# Nanobody mutations against a DUF1122 domain-containing protein

Target, a DUF1122 domain-containing protein from a Nitrospirota bacterium: MKEGETLLNKILNLFKDTEVSGTVLTTKDLGPGRYIEERDLEVFVRKGNDEQHLLYLKVFNGRPPYYRPWIEVFGINPDVEFFGTFIEDTVFKKLSEALGPGESIFIEYGLDHETRSALQRGQHPEKTRLGSKLLQLGFRWFKDWYFPEGAMEGGQKLQAQK

Starting binder, a 126-residue nanobody (VHH): QVQLVESGGGSVQAGGSLRLSCAASGNFSNLKQYGWFRQAPGKEREGVAALITKDGSTYYADSVKGRFTVSLDNAKNTVYLQMNSLKPEDTALYYCAATRNTIYYDPLRARAYAYWGQGTQVTVSA

This is the structural model for those sequences.
């Protein structure tokens, strides 16, 4: 058991006084060969006394000194105004604050159409709409990733590293 | 939070049929997609069937297409998997899963689902 604060707990604490909140989901059994703890988080945006589903995070707490922690942003609810809003700024600012040097986020289901299109045309990740915002928020190294041709989820994801 | 509880598993001879049920409870009203997955011993979990709640669209793995049917009973908040013409290779632990996002481009991808049941065993003997 770690005595220090995990990445998951950092994220939850950073969300507390914002427009968003997080709820830890039941850990899935991913089968043999998984050595890095994954904790999934459902993130909501507050609307008065109600909460509306916003996105999921897959939080990998790591296993220092062997594995650095990282975060995967996993699906943004299209029914919520997110991109270009204060909510987007809040979420990514807090994720940046939670991560230390050399630690990354991966955005897979969270790319807006403009960013995804730009990556597919070969634009440098840091110059895309989302990449440039992440650069302003303290991420310093960027990489786009491709799924194999023919995969149903084909397309881009973006890695941003502190 | 959302809870999913599977039932209906059991043993059957090849060529037989079973119907699995998945009852949803908790904050299930905005669930947008259900999936059925299975995992045989020593194998990766694989998608079997999926259903989009908004329009009833269904998706199936090639290995079960034509034999399995997924359906939703909104009045009971229960998703079903009708499994016909069962084969020994259908033997696995079957899971119900759900998510609040619609996954049109990969509806059978397990990592896209947020809520999972405990599983129900299906055993098909030769």
């Amino acid at each position: 058991m770690k005595e220090g604060e995990t990445l998951l707990n950092k994220i939850l604490n950073l969300f507390k006084d914002t427009e968003v909140s997080g709820t830890v989901l039941t850990t899935k059994d991913l089968g043999p060969g998984r050595y890095i703890e994954e904790r999934d988080l459902e993130v909501f945006v507050r609307k008065g006394n109600d909460e509306q589903h916003l996105l999921y995070l897959k939080v990998f707490n790591g296993r220092p000194p062997y594995y650095r922690p990282w975060i995967e942003v996993f699906g943004i609810n299209p029914d919520v105004e997110f991109f270009g809003t204060f909510i987007e700024d809040t979420v990514f600012k807090k994720l940046s604050e939670a991560l230390g040097p050399g630690e990354s986020i991966f955005i897979e289901y969270g790319l807006d159409h403009e960013t995804r299109s730009a990556l597919q045309r070969g634009q440098h990740p840091e110059k895309t709409r989302l990449g440039s915002k992440l650069l302003q928020l303290g991420f310093r190294w960027f990489k786009d990733w491709y799924f194999p041709e023919g995969a149903m989820e084909g397309g881009q994801k973006l890695q941003a590293q502190k | 939070q959302v809870q999913l509880v599977e039932s209906g598993g059991g043993s059957v001879q090849a060529g037989g049929s079973l119907r699995l049920s998945c009852a949803a409870s908790g904050n299930f009203s905005n669930l947008k997609q259900y999936g059925w997955f299975r995992q045989a011993p020593g194998k990766e979990r694989e998608g079997v069937a999926a259903l989009i709640t908004k329009d009833g669209s269904t998706y199936y793995a090639d290995s079960v297409k034509g034999r399995f049917t997924v359906s939703l009973d909104n009045a009971k908040n229960t998703v079903y998997l009708q499994m016909n013409s069962l084969k020994p290779e259908d033997t696995a632990l079957y899971y119900c899963a759900a998510t609040r996002n619609t996954i049109y481009y990969d509806p059978l991808r397990a990592r896209a689902y947020a809520y999972w049941g405990q599983g129900t065993q299906v055993t098909v003997s030769a």

The target site combined strands bearing aromatic residues (His53, Tyr56, Phe74) and charged ones (Glu38, Glu42, Lys58, Glu72) with loops around Lys28, Gly75 and Gly155. Numbering is sequential along each chain and follows no antibody scheme.

The starting nanobody engaged mainly through its CDR3 loop. Binder Arg100, Arg109 and Arg111 formed salt bridges with target Glu42, Glu108 and Glu72, respectively, while binder Ala114 and Tyr115 lay against target Tyr56.

All structures and binding effects were computed, not measured. Each round was built on and compared with the best design so far, called the parent.

## Round 1: Thr99Ile

Binder Thr99, in CDR3, only grazed target Tyr56. With Thr99Ile, predicted target engagement improved relative to the parent, and the mutation was carried forward.

Ile99 rested against both Tyr56 and Phe74 of the target. Replacing a hydroxyl-bearing side chain with a hydrocarbon probably suited this aromatic patch.

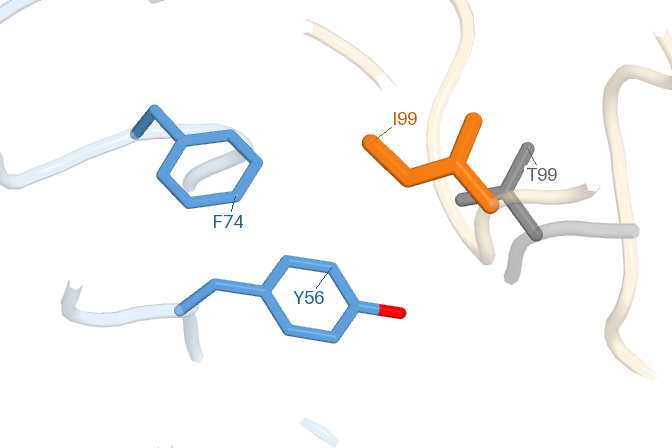
Thr99Ile beside target Tyr56 and Phe74, with the old side chain gray, the new one orange and target residues blue. Here and below, any dashes link polar atoms that lie close in one sampled model; the discussion ignores those that don't recur across predictions.

## Round 2: Pro107Gly

Binder Pro107, in CDR3, had no consistent contact with the target. The Pro107Gly variant was predicted to bind neither more strongly nor more weakly than the parent, which was retained.

Gly107 found no lasting partner either, and the salt bridge from binder Lys32 in CDR1 to target Asp79 disappeared. Neither that bridge nor proline's rigidity appeared essential.

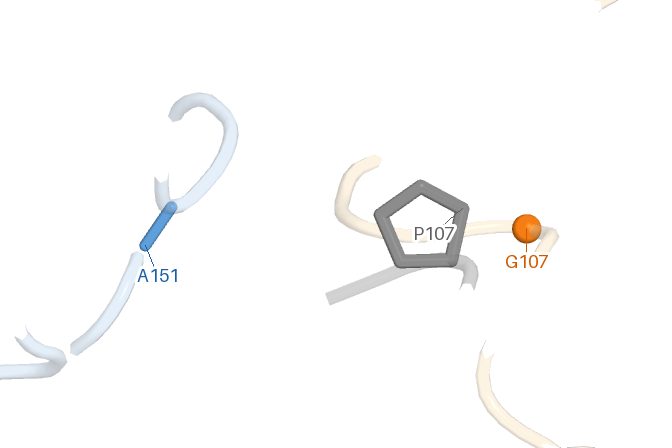
Pro107Gly, shown with target Ala151.

## Round 3: Arg100Ser

In CDR3, binder Arg100 formed a salt bridge with target Glu42, lay against His53 and Tyr56, and made a backbone hydrogen bond with Tyr56. Arg100Ser left the nanobody a far weaker predicted binder and was dropped.

The variant could not be placed reliably on the target. Serine is short and uncharged, so it probably lost both the charge pairing and the packing.

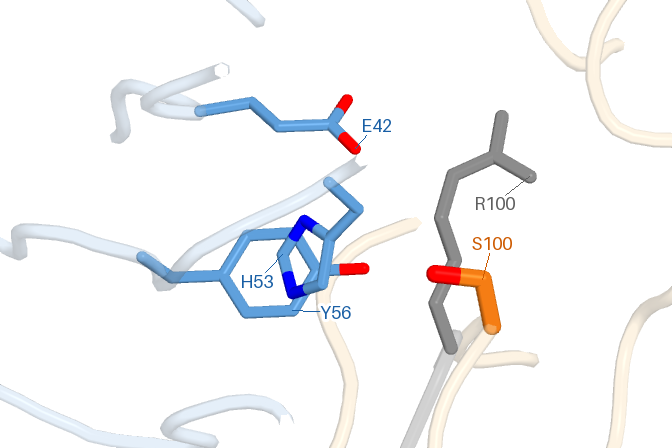
Arg100Ser overlaid on the parent's pose, with target Glu42, His53 and Tyr56.

## Round 4: Arg100Asn

The same binder arginine, which reached past target His53 and Tyr56 to Glu42, was changed to asparagine. In the prediction, Arg100Asn seemed to hurt binding severely, and the parent stayed.

No dependable binding pose emerged. An amide can form hydrogen bonds, but this result and the serine one suggested that polarity could not stand in for length and positive charge.

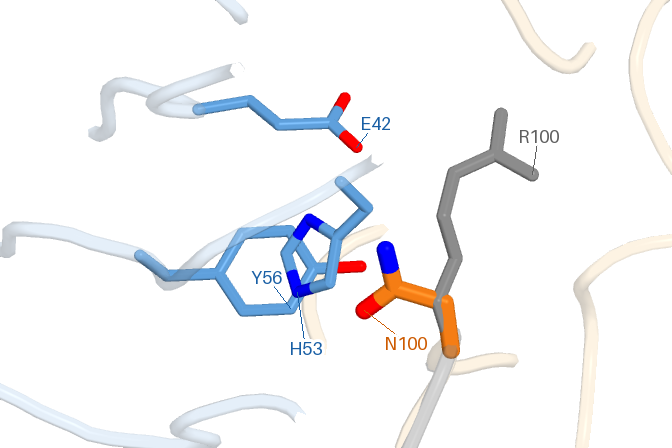
Arg100Asn overlaid on the parent's pose, with target Glu42, His53 and Tyr56.

## Round 5: Ile99Val

Binder Ile99, which touched target Tyr56 and Phe74, was shortened by one carbon. For Ile99Val, binding was expected to hold, and isoleucine remained in the parent.

Val99 kept only the Tyr56 contact. The gain in round 1 therefore probably owed more to a nonpolar group beside Tyr56 than to reaching Phe74.

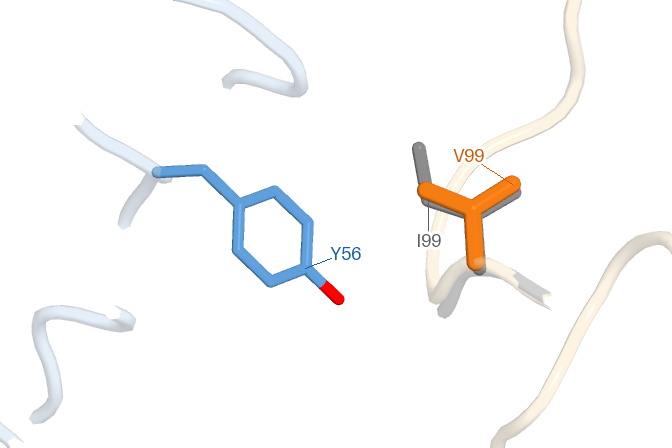
Ile99Val beside target Tyr56, with the parent overlaid on the variant's pose.

## Round 6: Ala114Tyr

Binder Ala114, late in CDR3, sat against target Tyr56. With Ala114Tyr, computed engagement was greatly reduced relative to the parent, so alanine was kept.

The resulting complex was too uncertain to assign contacts. A likely explanation was crowding, since a space that fits a methyl group may have no room for a phenol ring.

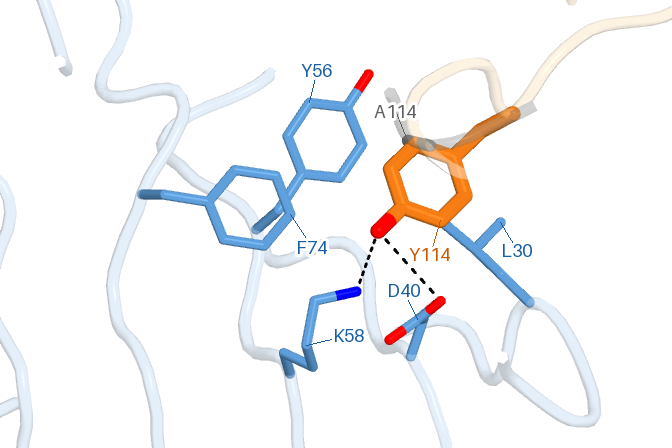
Ala114Tyr among target Leu30, Asp40, Tyr56, Lys58 and Phe74.

## Round 7: Arg100Tyr + Tyr105Glu + Ala112Pro

Within CDR3, binder Arg100 paired with target Glu42, binder Tyr105 lay on target Gly155, and binder Ala112 brushed target Phe74. The triple variant was modelled as a much weaker binder than the parent and was discarded.

Its placement was unresolved. Losing the charge at position 100 may have been enough, given rounds 3 and 4, but the new glutamate and the backbone-restricting proline could also have contributed.

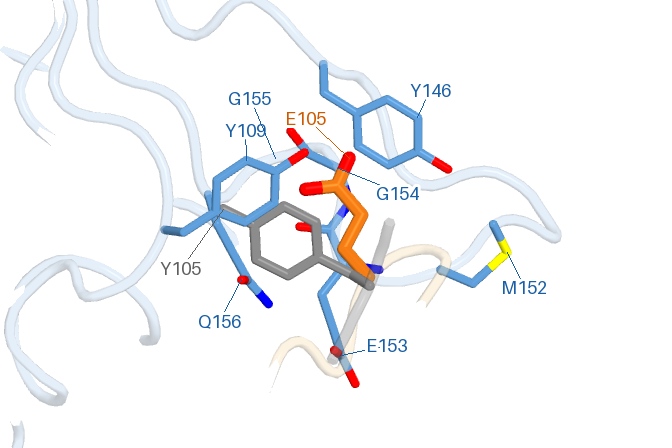
Tyr105Glu with target Tyr109, Tyr146 and Met152 through Gln156.

## Round 8: Asn101Gly

Binder Asn101, in CDR3, contacted target Gly75 and hydrogen-bonded to the backbone of target Ile76. Asn101Gly left the design a far weaker binder in the prediction and was not kept.

There was no trustworthy pose to inspect. Glycine removes the side chain and frees the backbone, which may have cost the packing on Gly75 and loosened CDR3 right beside binder Arg100.

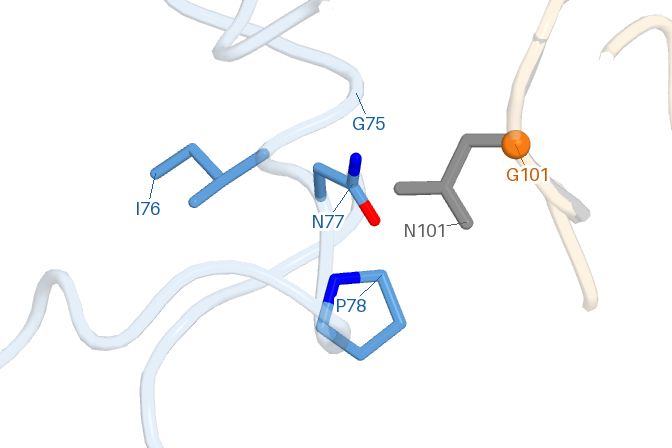
Asn101Gly overlaid on the parent's pose, with target Gly75, Ile76, Asn77 and Pro78.

## Round 9: Ile99Ser + Tyr105Glu + Tyr113His

Binder Ile99 met target Tyr56 and Phe74, and binder Tyr105 met target Gly155, whereas Tyr113, also in CDR3, had no regular partner. Together, the three mutations seemed to hurt predicted binding badly, and none was adopted.

The new contacts could not be established. Serine put a hydroxyl back by the aromatic patch, and glutamate replaced a flat ring with a charge. Either was a plausible cause, but no mutation was isolated.

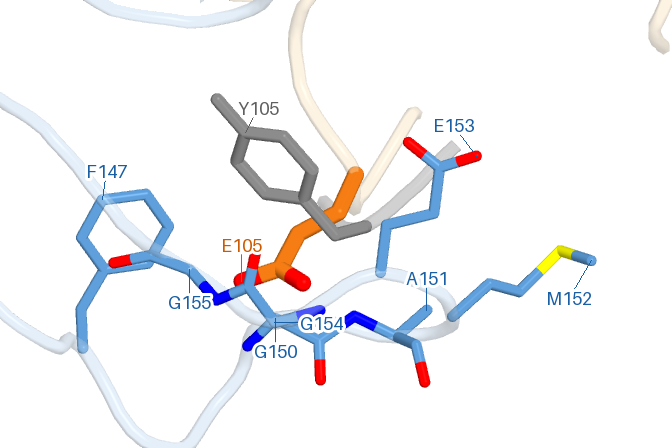
Tyr105Glu overlaid on the parent's pose, with target Phe147 and Gly150 through Gly155.

## Round 10: Arg100Asn + Asn101Ser + Asp106Glu

Binder Arg100 and Asn101 engaged target Glu42, His53, Tyr56, Gly75 and Ile76 between them, while CDR3 residue Asp106 made no persistent contact. For this combination, binding was expected to fall steeply, so the parent stood.

The variant had no well-defined position on the target. Arg100Asn alone had already caused a large drop, so little could be learned about the other two mutations.

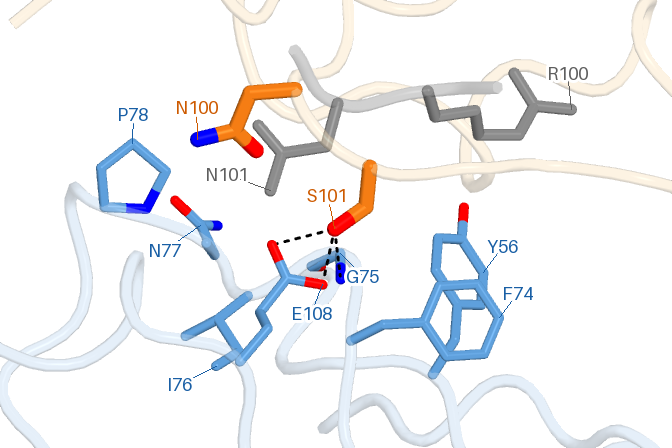
Arg100Asn + Asn101Ser with target Tyr56, Phe74 through Pro78, and Glu108.

## Round 11: Ala112Asp

Binder Ala112, in CDR3, made only marginal contact with target Phe74. With Ala112Asp, modelled engagement improved relative to the parent, and this variant became the new parent.

Asp112 sat near target Glu108, a like charge, and binder Tyr105 lost its contact with target Gly155. Both changes would ordinarily be unfavorable, so the contacts did not explain the gain.

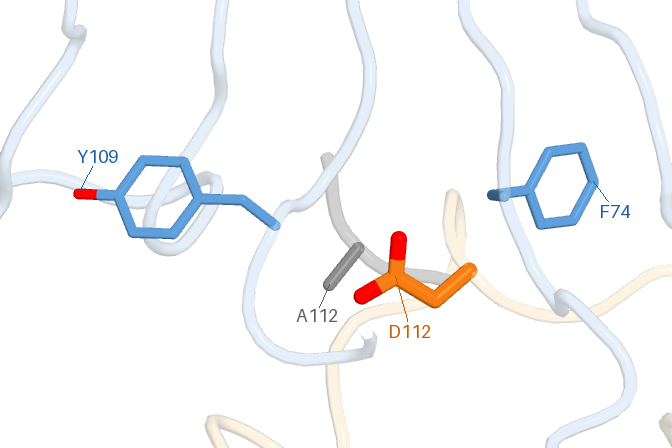
Ala112Asp with the target's Phe74 and Tyr109.

## Round 12: Arg100Lys + Asn101Thr + Arg109Tyr

Binder Arg100 bridged to target Glu42, and binder Asn101 met target Gly75 and Ile76. Arg109, further along CDR3, by now only skimmed target Glu108 and Gly154. The triple variant was predicted to be a stronger binder than the parent, and all three mutations were carried forward.

Lys100 preserved the Glu42 salt bridge, the contact with target His53 and the backbone hydrogen bond with target Tyr56. Thr101 stayed on Gly75 without the Ile76 hydrogen bond, and binder Tyr109 leaned on target Glu153. Elsewhere, binder Tyr105 regained target Gly155, and binder Arg111 gained a salt bridge with target Glu38. Lysine was probably tolerated because it is also long and positive, but the gain could not be assigned to any one mutation.

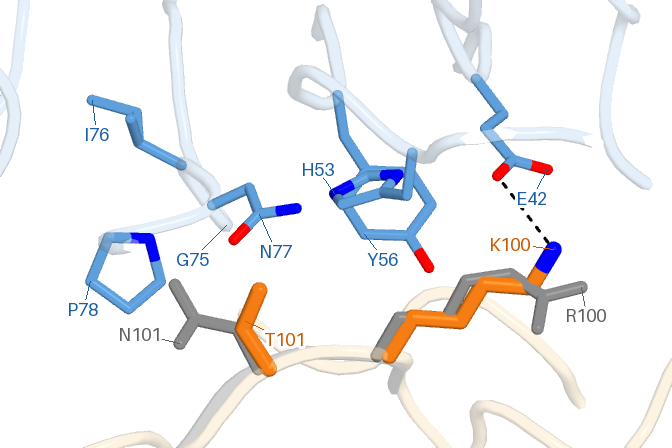
Arg100Lys + Asn101Thr with target Glu42, His53, Tyr56 and Gly75 through Pro78.

## Round 13: Arg111Ser

Besides pairing with target Glu38, binder Arg111 in CDR3 lay against the like-charged target Lys58 and made a backbone hydrogen bond with it. Arg111Ser left the nanobody an about equally good predicted binder, and the parent was unchanged.

Ser111 made backbone hydrogen bonds with target Lys28 and Lys58 and a further hydrogen bond to Lys58, which also formed a salt bridge with binder Asp112. These gains, with relief of the charge repulsion, may have offset losing Glu38.

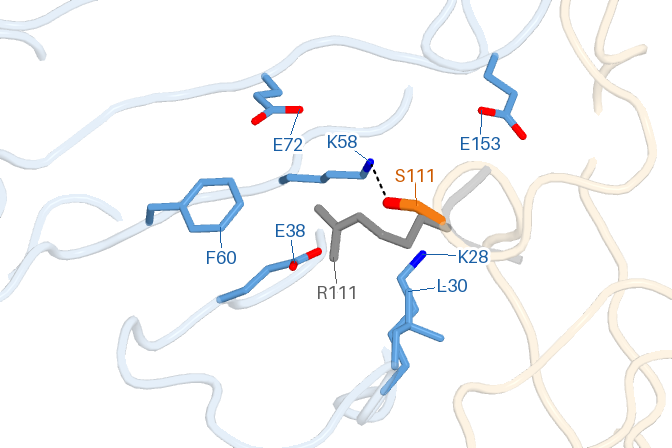
Arg111Ser among target Lys28, Leu30, Glu38, Lys58, Phe60, Glu72 and Glu153.

## Round 14: Arg111Ile

Binder Arg111, in contact with target Glu38 and Lys58, was next changed to isoleucine. As computed, Arg111Ile seemed to hurt binding greatly, and it was set aside.

Ile111 touched target Leu30 and Lys58 and made backbone hydrogen bonds with target Lys28 and Lys58, while binder Asp112 again paired with Lys58. These contacts resembled those of the serine variant and did not account for the drop. Possibly a branched, nonpolar side chain was costly among charged groups that need water or polar partners.

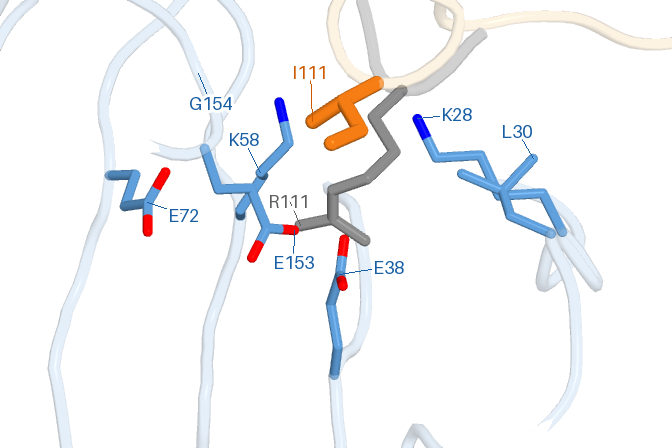
Arg111Ile among target Lys28, Leu30, Glu38, Lys58, Glu72, Glu153 and Gly154.

## Round 15: Lys100Asn + Tyr105Ile + Arg111Ser

Binder Lys100 and Arg111 paired with target Glu42 and Glu38, respectively. Binder Tyr105 lay along target Gly155 and Gln156, hydrogen-bonding to the latter. For the three mutations together, binding was expected to fall sharply, and the parent was retained.

No reliable complex was obtained. Arg111Ser had been neutral alone, whereas asparagine at position 100 had been damaging in an earlier parent, making Lys100Asn the leading suspect. Losing the tyrosine may have added to the cost.

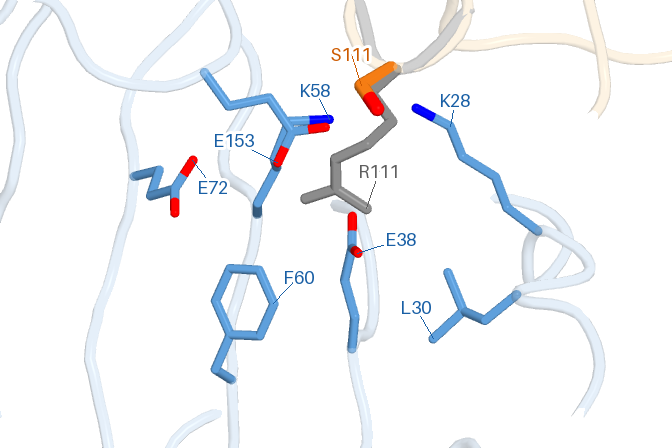
Arg111Ser overlaid on the parent's pose, with target residues including Lys28, Glu38, Lys58 and Glu72.

## Round 16: Lys100His + Arg111Asp + Ala114Pro

These mutations replaced the binder's salt-bridge partners for target Glu42 and Glu38, along with its alanine against target Tyr56. Predicted engagement was greatly reduced relative to the parent, and the variant was dropped.

Its pose remained uncertain. Histidine is shorter than lysine and mostly neutral, aspartate could repel Glu38, and proline could distort the backbone near Tyr56. These possible effects could not be separated.

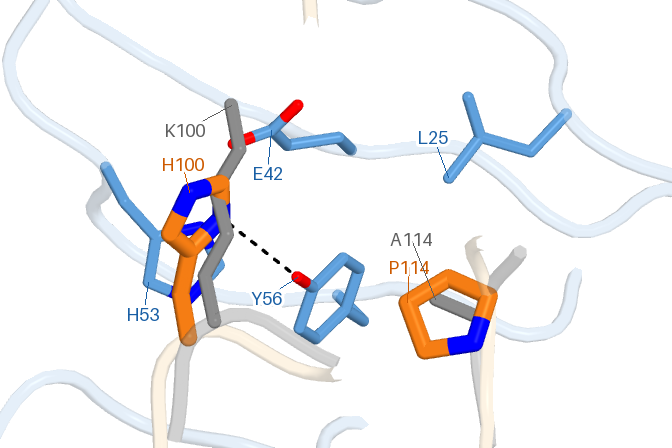
Lys100His + Ala114Pro with target Leu25, Glu42, His53 and Tyr56.

## Round 17: Thr101Val

Binder Thr101 rested on target Gly75. The Thr101Val variant was computed to be neither a stronger nor a weaker binder than the parent, so threonine stayed.

Val101 made the same contact. Valine has nearly threonine's shape without the hydroxyl, which suggested that this position needed some bulk, absent in glycine, more than a hydrogen bond.

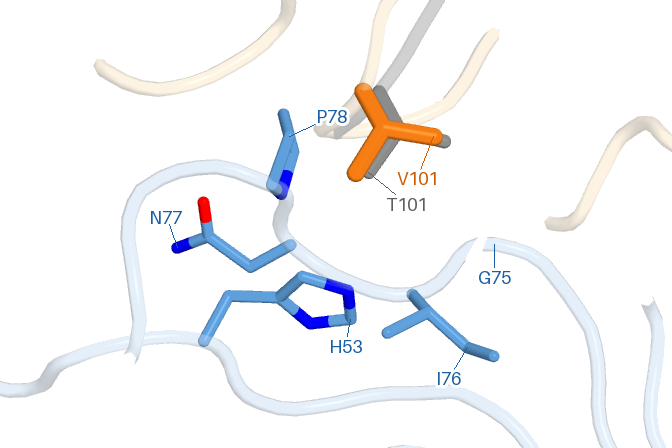
Thr101Val with target His53 and Gly75 through Pro78.

## Round 18: Tyr109Gly

Binder Tyr109, in CDR3, lay against target Glu153. Tyr109Gly left the design a comparable binder in the prediction and was not carried forward.

Gly109 had no stable target contact. Binder Arg111 lost its bridge to target Glu38 and came near the like-charged target Lys157, while binder Asp112 gained a salt bridge with target Lys58 and contact with target Phe74. Either the ring contributed little or this rearrangement compensated for it.

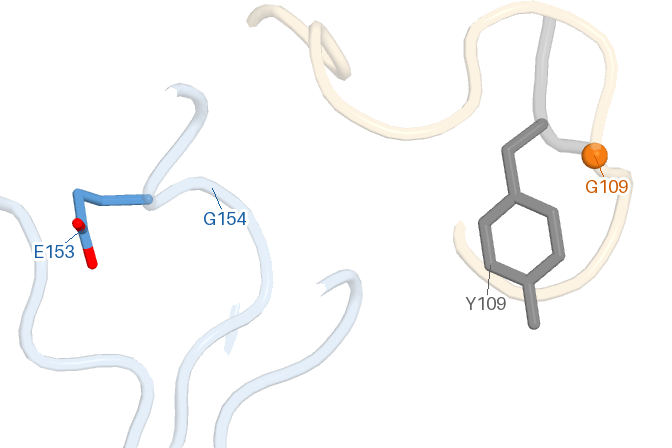
Tyr109Gly with target Glu153 and Gly154.

## Final design: Thr99Ile + Arg100Lys + Asn101Thr + Arg109Tyr + Ala112Asp

The best design overall came from round 12 and included the mutations kept in rounds 1 and 11. It was predicted to bind far better than the starting nanobody, with a confidently modelled interface.

Final sequence: QVQLVESGGGSVQAGGSLRLSCAASGNFSNLKQYGWFRQAPGKEREGVAALITKDGSTYYADSVKGRFTVSLDNAKNTVYLQMNSLKPEDTALYYCAAIKTTIYYDPLYARDYAYWGQGTQVTVSA

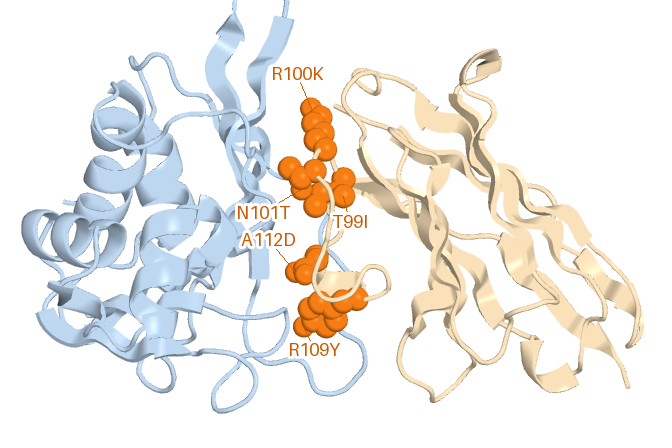
The whole final complex, with the target pale blue, the binder pale orange and side chains that differ from the start as orange spheres.

## What this target wants from a binder

The predictions favored a CDR3 fitted closely around target Tyr56. That meant a nonpolar isoleucine or valine at binder position 99, a small alanine at 114, and a long, positive lysine or arginine at 100 to reach target Glu42. Binder position 101 did well with a modest side chain against target Gly75, whether asparagine, threonine or valine.

Near target Lys58, the predictions accepted a polar arginine or serine at binder position 111. They preferred aspartate to alanine at 112, for unclear reasons, and position 109 was permissive. Binder Tyr105 contacted target Gly155 and Gln156 but was never mutated alone. Binder Asn27 (with target Glu51), Tyr115 (with target Leu25, Glu42 and Tyr56) and framework Trp116 (with target Lys28) completed the interface, though their importance went untested.

The single changes that the predictions most disfavored were a short, neutral residue at binder position 100, glycine at 101, isoleucine at 111 and a bulky tyrosine at 114. Every variant lacking lysine or arginine at position 100 was predicted to bind far more weakly than its parent.